# An antibody Fv against the helical face of a response regulatory domain

A phenylalanine stands out from one helix of the target, a response regulatory domain-containing protein from Hyphomicrobiales. Beside it lie an isoleucine and a tyrosine, and farther along the helix come an arginine and a lysine. The binder is an antibody Fv, with its heavy chain (HC) and light chain (LC) each numbered sequentially. All structures and binding effects described here are computed, and none has been measured.

The target, possibly one domain of a larger protein: MNIQSILVVDDDENDQFICEYTIRKYDPSIRILKAFDGSEALDILHRETPDAIILDINMPVMNGFEFLDRYAEEFEVHAPVVAMLTSSHLGKDRERAMQYSFVKSYFEKPLQADHLRIMAELLDE

The starting Fv: VH: QVQLQQSGAELAKPGASVNLSCKASGYIFKKVLMHWVKQRPGQGLEWIGYINPSINLISYNQQFKDKATLTADKSSSTAYMQLSRLTYEDSSVYYCARQDGSPFTDYEAMDVWGTGTTVTVSS VL: DVLMTQIPLSLPVSLGDQASISCRSSQNLSEGKADVDLEWYLQKPGQSPKLLIYKASNRYSGVPDRFSGSGSGTDFTLKISRVEAEDLGVYYCFQNDLFSSTFGSGTKLEIK

Predicted structure:
């Protein structure tokens, strides 16, 4: 199954650009939604559910873990694939993120085509 | 129509630094990747790196990471490259070239090139 | 880093000949991507390089249809069906990557 839509949640304009560029090179037909903090991401998710979410941990206003808590509690239906994309090497961050049932992957920045391939395989599961 | 105007020839001594400029004319400066390319006399092209002026994203060829410093000024639509600690091997023509950096365009290649700036390193 | 190897380094031709230039990358440029980030540039004597082909096979605007690009994975070819005098110069392949890009060594197309 091909990914048709991705929400990228990241406050950094450089990382948003890198993600968008990489997604377009992987498959230019993928619809890209952007949120620059967790609060904006929740607003988008109330209107539509993407096939996947790429989520940074370190964001102002509402960080990635605060977003995950509210997404888990406030939504009955979740995107089938949520992948963390972070610069963090901390094992505790990975362990915490992977405790959410809808979090399927934990990737290190920058986003790569192989990450997108893995997410597409997970979507088929 | 996008044009890239590069600064004039530079003559410098070993160990010095030079600053090269590349001024874009046209609407699209803020949505491009501005590449820099080196060509030694009679030799091939070497990619130095690029800058995305809109978000100040910079990427370098590892061979040039300690030689070149890329900057840009959005208000003047000008990209800059500083070459530091010059050696005779830095004597070259240096081109700037724009790549449409918009994620929504088909081109994504270096479609507009400057005329080059000659740097001569001589004692 | 990706290494780009061009063959031949020099290609002597007569006007009207068919010409073929090869470019090989050390890494698969097609894997995990919809399009191949492989470009061809021509640098005529005394001029800046000019874009000919992008995404391995697409001709840039204004490029004559006697130029064609093909290939995938690690092997790419630029063909000129009938060489004209204006086609003489040095041809470069270029692997375009957001994090690290590489030119091939160049192929000089010249009169025999």
């Amino acid at each position: 199954m091909n990914i048709q839509s991705i929400l990228v949640v990241d406050d950094d304009e450089n990382d948003q650009f890198i993600c968008e560029y990489t997604i377009r090179k992987y498959d230019p037909s993928i619809r890209i939604l952007k949120a620059f903090d967790g609060s904006e991401a929740l607003d988008i998710l109330h209107r539509e559910t993407p096939d996947a979410i790429i989520l940074d941990i370190n964001m102002p206003v509402m960080n990635g873990f605060e977003f995950l808590d509210r997404y888990a509690e406030e939504f009955e239906v979740h995107a089938p694939v949520v992948a963390m994309l972070t610069s963090s090497h901390l094992g505790k961050d990975r362990e915490r993120a992977m405790q959410y049932s809808f979090v399927k992957s934990y990737f290190e920045k920058p986003l790569q085509a192989d990450h997108l391939r893995i997410m597409a395989e997970l979507l088929d599961e | 129509q996008v044009q890239l105007q590069q600064s004039g020839a530079e003559l410098a001594k070993p160990g010095a630094s030079v600053n090269l400029s590349c001024k874009a004319s046209g609407y699209i400066f803020k949505k491009v990747l501005m590449h820099w390319v080196k060509q030694r006399p009679g030799q091939g092209l070497e990619w130095i790196g690029y800058i995305n002026p809109s978000i100040n994203l910079i990427s370098y060829n590892q061979q040039f990471k300690d030689k070149a410093t890329l900057t840009a000024d959005k208000s003047s639509s000008t990209a800059y490259m500083q070459l530091s600690r010059l050696t005779y091997e830095d004597s070259s023509v240096y081109y700037c070239a724009r790549q449409d950096g918009s994620p929504f365009t088909d081109y994504e290649a270096m479609d507009v090139w400057g005329t080059g700036t000659t740097v001569t390193v001589s004692s | 880093d990706v290494l780009m190897t061009q063959i031949p380094l020099s290609l002597p031709v007569s006007l009207g000949d068919q010409a073929s230039i090869s470019c090989r990358s050390s890494q698969n440029l097609s894997e995990g991507k919809a399009d191949v980030d492989l470009e061809w540039y021509l640098q005529k004597p005394g001029q800046s390089p000019k874009l000919l082909i992008y995404k391995a096979s697409n001709r840039y605007s204004g490029v004559p249809d006697r130029f064609s690009g093909s290939g995938s994975g690690t092997d790419f070819t630029l063909k000129i069906s009938r060489v004209e005098a204006e086609d003489l110069g040095v041809y470069y392949c270029f692997q375009n990557d957001l994090f690290s890009s590489t030119f091939g060594s160049g192929t000089k197309l010249e009169i025999k």

In the starting model, HC Leu33, Ile55 and Leu57 gather around target Phe17, while LC Leu98 and Phe99 cover target Ile18. HC Glu108 forms salt bridges with target Arg24 and Lys25, and LC Asp37 also pairs with that lysine.

## The CDR-H3 loop

Trial 1 makes the substitution HC Thr105Met, at a residue with no lasting contact with the target. Predicted binding is essentially unchanged, and the starting design stays. The methionine finds no steady partner either, so its extra hydrophobic surface probably goes unused.

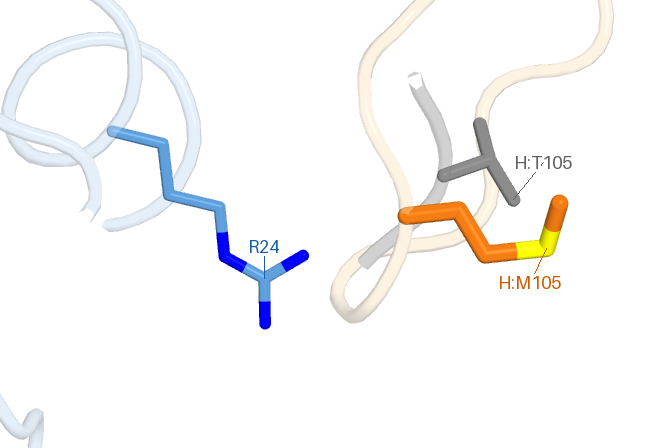
HC Thr105Met is shown near target Arg24, with the old side chain in gray, the new one in orange and the target in blue. Dashes in these pictures mark polar contacts in a single prediction; the discussion ignores those that don't recur across predictions.

## The light chain along the helix

Trial 2 introduces LC Leu98Asn in CDR-L3, where the leucine rests against target Ile18 and Tyr21. Predicted binding is greatly reduced. The variant cannot be placed on the target with confidence, so its contacts are unknown. Asparagine is close to leucine in size, which suggests that the trouble lies in putting a polar amide against a hydrophobic surface.

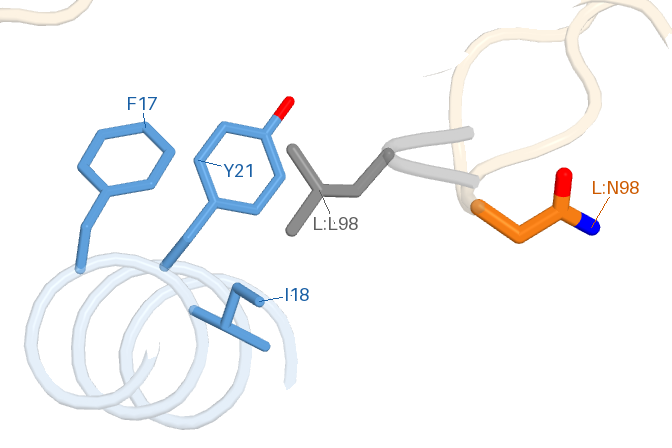
LC Leu98Asn is laid onto the earlier design's pose, beside target Phe17, Ile18 and Tyr21.

Trial 3 combines LC Ala34Gly + LC Phe99Leu. The alanine, in CDR-L1, hydrogen bonds through its backbone to the backbone of target Lys25 and Tyr26, and the phenylalanine, in CDR-L3, lies against target Ile18 and Pro110. The pair is predicted to be strongly deleterious, and no reliable model of the complex emerges. Glycine could loosen the loop that presents those backbone groups, and leucine could leave part of the ring's space empty, but the two effects cannot be separated.

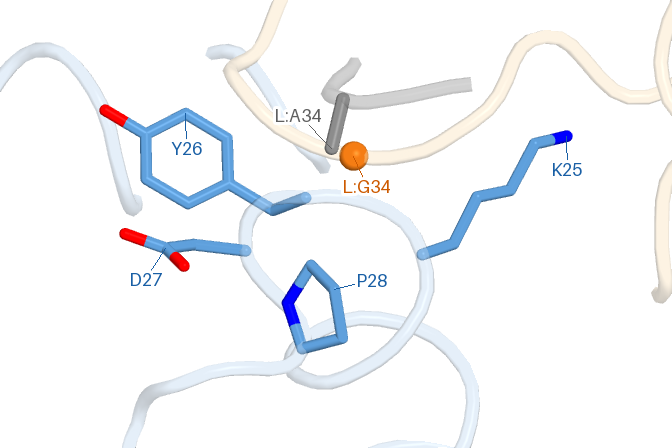
LC Ala34Gly is shown with target Lys25, Tyr26, Asp27 and Pro28.

In trial 4, LC Phe99Asn alone replaces the ring that meets target Ile18 and Pro110. Predicted binding is sharply reduced, and the binding geometry is again uncertain. Here the loss belongs to a single position. A small polar side chain is probably a poor replacement for a broad aromatic face against isoleucine and proline.

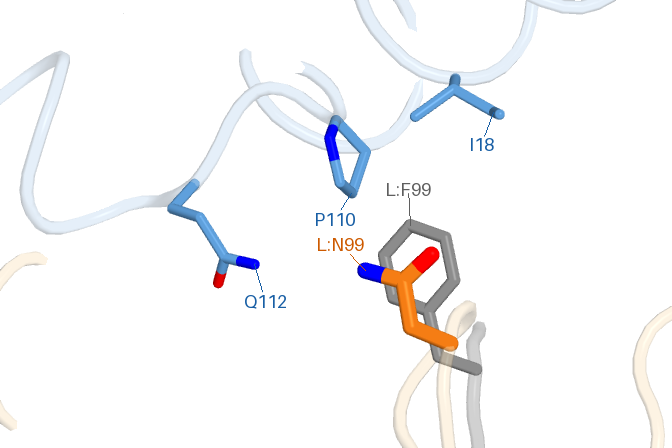
LC Phe99Asn appears with target Ile18, Pro110 and Gln112.

Trial 5 pairs HC Thr105Ile + LC Asp35Gly. The threonine has no steady partner, and the aspartate, in CDR-L1, only grazes target Lys25. The combination is predicted to be deleterious, so the starting Fv remains the best design so far.

Neither new residue holds a contact, but the surroundings shift. LC Lys33 gains hydrogen bonds to target Asn2 and the Tyr26 backbone and leans on target Asp27. Meanwhile LC Ala34 loses its backbone bond to target Tyr26, HC Glu108 its salt bridge to target Lys25, and HC Gln99 its hydrogen bond to target Tyr21. A glycine that lets CDR-L1 rearrange is a plausible cause, although the tolerance for methionine at HC 105 does not clear the branched isoleucine.

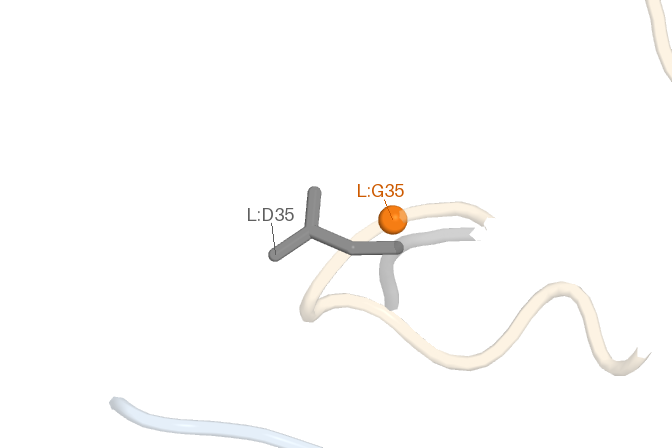
LC Asp35Gly is shown with no target residue close enough to be drawn.

## CDR-H2 and CDR-L3 around target Phe17

Trial 6 makes HC Leu57Phe in CDR-H2, where the leucine touches target Asn14, Phe17 and Ile18. Predicted binding is improved, and this becomes the best design so far. The phenylalanine meets the same residues, LC Leu98 now reaches target Phe17 too, and the hydrogen bond from HC Gln99 to target Tyr21 is lost. The larger, flat ring probably fits this hydrophobic patch more closely.

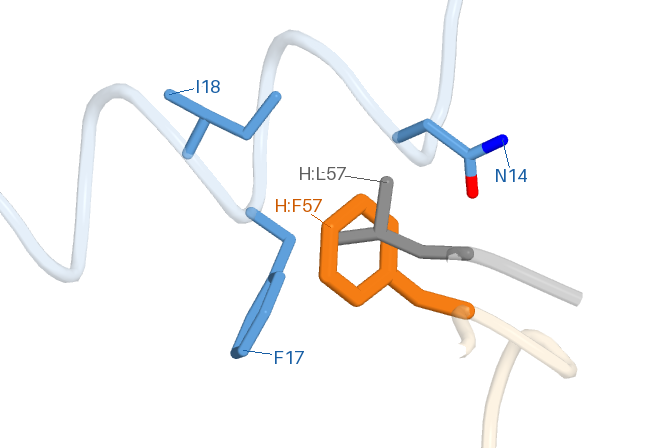
HC Leu57Phe is shown against target Asn14, Phe17 and Ile18.

On that background, trial 7 adds HC Asn52Trp + LC Leu98Met. The asparagine, in CDR-H2, just brushes target Phe17, while the leucine contacts target Phe17, Ile18 and Tyr21. Predicted binding is greatly reduced, and there is no trustworthy arrangement to inspect. Tryptophan may be too bulky, or flexible methionine may fit less well than leucine, and either or both could be responsible.

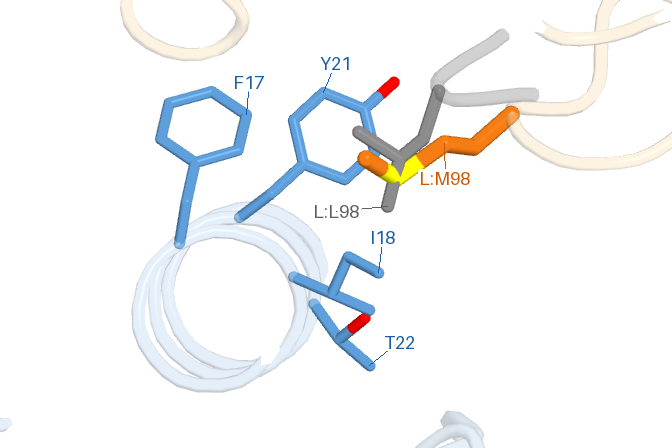
LC Leu98Met appears with target Phe17, Ile18, Tyr21 and Thr22.

Trial 8, HC Phe57Trp, enlarges the ring that sits against target Asn14, Phe17 and Ile18. The substitution is predicted to be strongly deleterious. Tryptophan touches the same residues, so the contacts do not explain the loss. Taken together, leucine, phenylalanine and tryptophan suggest a space of limited size or particular shape, which a single ring suits best.

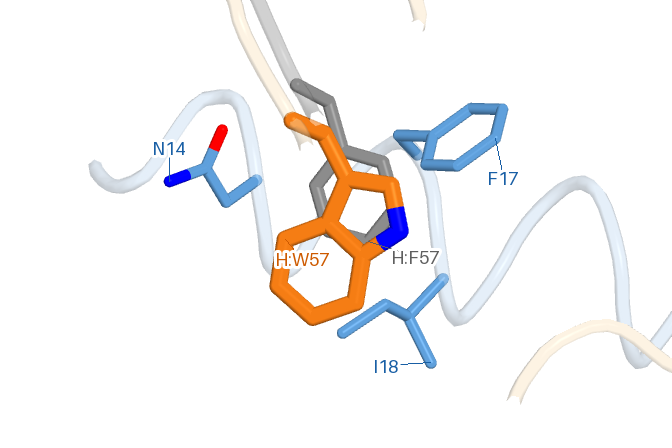
HC Phe57Trp is shown beside target Asn14, Phe17 and Ile18.

Trial 9 makes LC Leu98Glu, at the leucine lying across target Phe17, Ile18 and Tyr21. Predicted binding is reduced by a wide margin, and the complex cannot be modelled confidently. Although target Lys25 is nearby, stripping water from a carboxylate to bury it among these side chains is probably too costly. The asparagine variant points to the same need for a nonpolar residue.

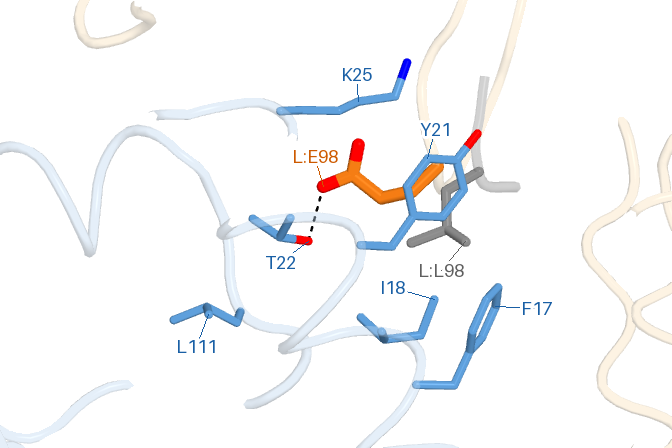
LC Leu98Glu is shown with target Phe17, Ile18, Tyr21, Thr22, Lys25 and Leu111.

Trial 10 introduces HC Asn52Leu, replacing the amide at the edge of target Phe17. It is predicted to be beneficial and is carried forward with HC Phe57. The leucine settles against target Phe17, while HC Leu33 loses its contact with that ring. A medium-sized hydrocarbon side chain likely suits the aromatic surface better than an amide does.

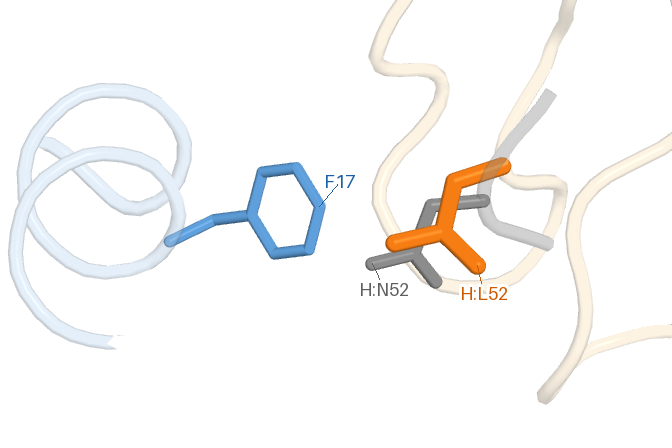
HC Asn52Leu is shown next to target Phe17.

## CDR-H3 and CDR-L1, from target Phe17 to Lys25

Trial 11 combines HC Gly101Leu + LC Lys33Val. The glycine, in CDR-H3, has no regular contact, and the lysine, in CDR-L1, only skims target Lys25 and Tyr26. Predicted binding is improved, and both substitutions join the best design so far.

HC Leu101 now reaches target Phe17, and LC Val33 lies against target Lys25. The leucine may bury more of the ring, while the valine may help by removing a positive charge near the target's lysine and meeting its hydrocarbon stem. Neither can be credited alone.

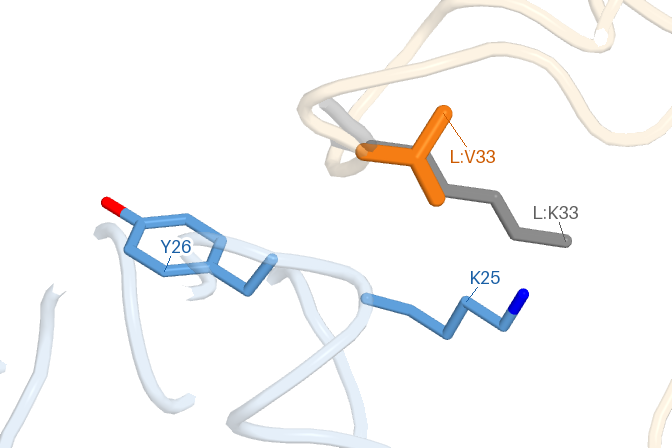
LC Lys33Val appears with target Lys25 and Tyr26.

Trial 12 makes HC Glu108Asp + LC Val33Lys. At this stage both old residues engage target Lys25, the CDR-H3 glutamate by a salt bridge and the valine by nonpolar contact. Predicted binding is reduced, and neither change is kept. The aspartate preserves the salt bridge, while the restored lysine again makes only glancing contact with target Lys25 and Tyr26. This fits a useful role for the valine, but the shorter acid could also make a poorer bridge.

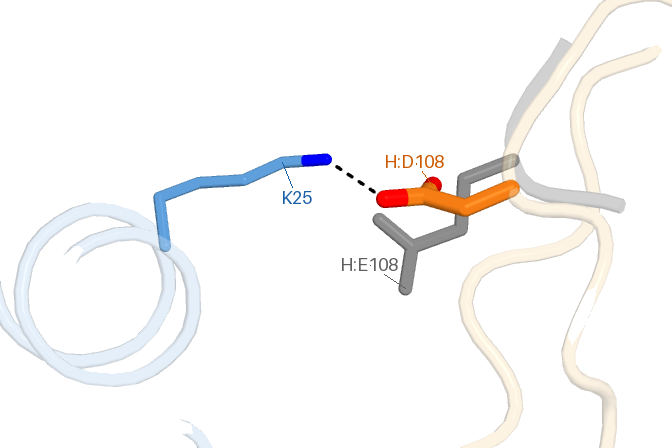
HC Glu108Asp is shown with target Lys25.

## The rim of the interface

Trial 13 places LC Glu31Leu in CDR-L1, where the glutamate has no steady target partner. The substitution is predicted to be deleterious and is dropped. The leucine does reach target Ala113, but LC Val33 leaves target Lys25 for a backbone hydrogen bond with target Tyr26 and a contact with target Asp27. LC Ala34 also loses its backbone bond to target Lys25. The new contact may draw the loop out of a more favorable position.

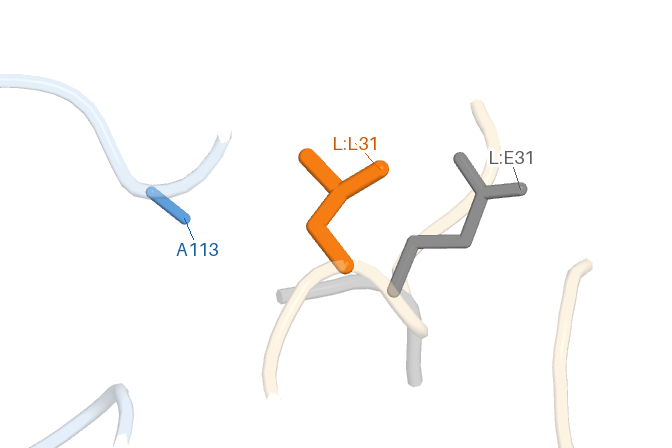
LC Glu31Leu is shown near target Ala113.

Trial 14 combines HC Asn56Gly + LC Glu31Lys, in CDR-H2 and CDR-L1, where neither old residue makes a lasting contact. Predicted binding is reduced, and the pair is set aside. The new residues make none either, so contacts offer no explanation. Added flexibility in CDR-H2 could contribute, as could the charge reversal in a loop facing target Lys25.

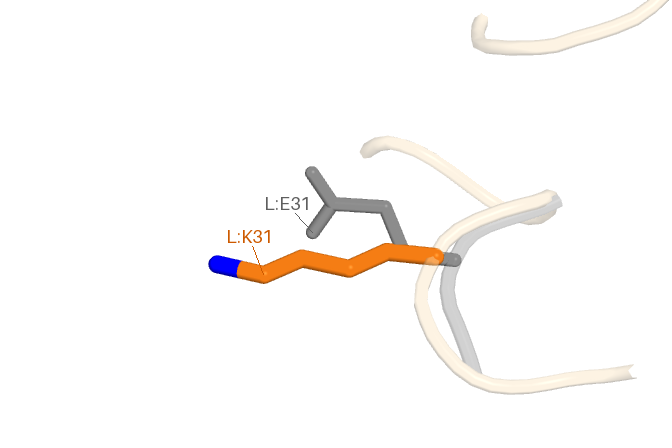
LC Glu31Lys is shown with no target residue near enough to be drawn.

## The whole interface

The best design overall comes from trial 11 and carries HC Asn52Leu + HC Leu57Phe + HC Gly101Leu + LC Lys33Val. Its predicted binding is greatly improved over the start, and its interface is modelled with confidence.

The final Fv: VH: QVQLQQSGAELAKPGASVNLSCKASGYIFKKVLMHWVKQRPGQGLEWIGYILPSINFISYNQQFKDKATLTADKSSSTAYMQLSRLTYEDSSVYYCARQDLSPFTDYEAMDVWGTGTTVTVSS VL: DVLMTQIPLSLPVSLGDQASISCRSSQNLSEGVADVDLEWYLQKPGQSPKLLIYKASNRYSGVPDRFSGSGSGTDFTLKISRVEAEDLGVYYCFQNDLFSSTFGSGTKLEIK

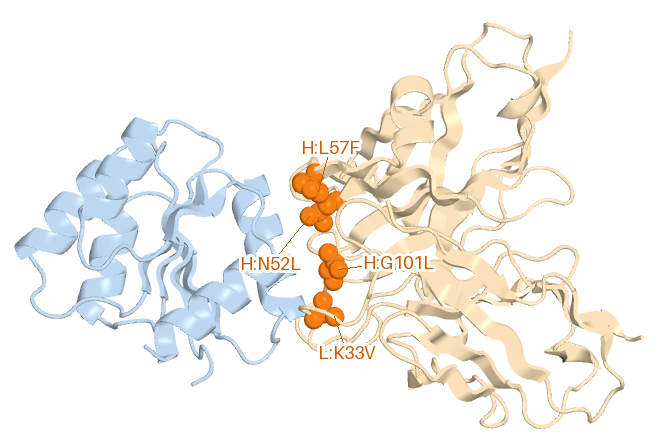
The final complex is shown with the target in pale blue, the binder in pale orange and the side chains that differ from the start as orange spheres.

## What this target wants from a binder

The predictions favor a close-fitting hydrophobic collar around target Phe17 and Ile18. HC Leu52, Ile55, Phe57 and Leu101 form one side, with single substitutions supporting leucine at HC 52 and phenylalanine at HC 57. LC Leu98 and Phe99 form the other and extend the nonpolar cover to target Tyr21 and Pro110.

Around target Lys25, the favored model has acids at HC 108 and LC 37, a small hydrophobic residue at LC 33, and backbone hydrogen bonds from LC Ala34 to target Lys25 and Tyr26. HC Lys31 adds a salt bridge to target Glu20 but sits near the like charge of target Lys34, a balance that no trial tests.

The predictions argue against polar or charged replacements for LC Leu98, a small polar residue at LC 99, and tryptophan at HC 57. They also suggest caution in CDR-L1, where variants that replace LC Glu31 or introduce glycine fare worse, though mostly alongside another substitution. A new contact at the rim appears to be worth little if it disturbs the arrangement around target Lys25.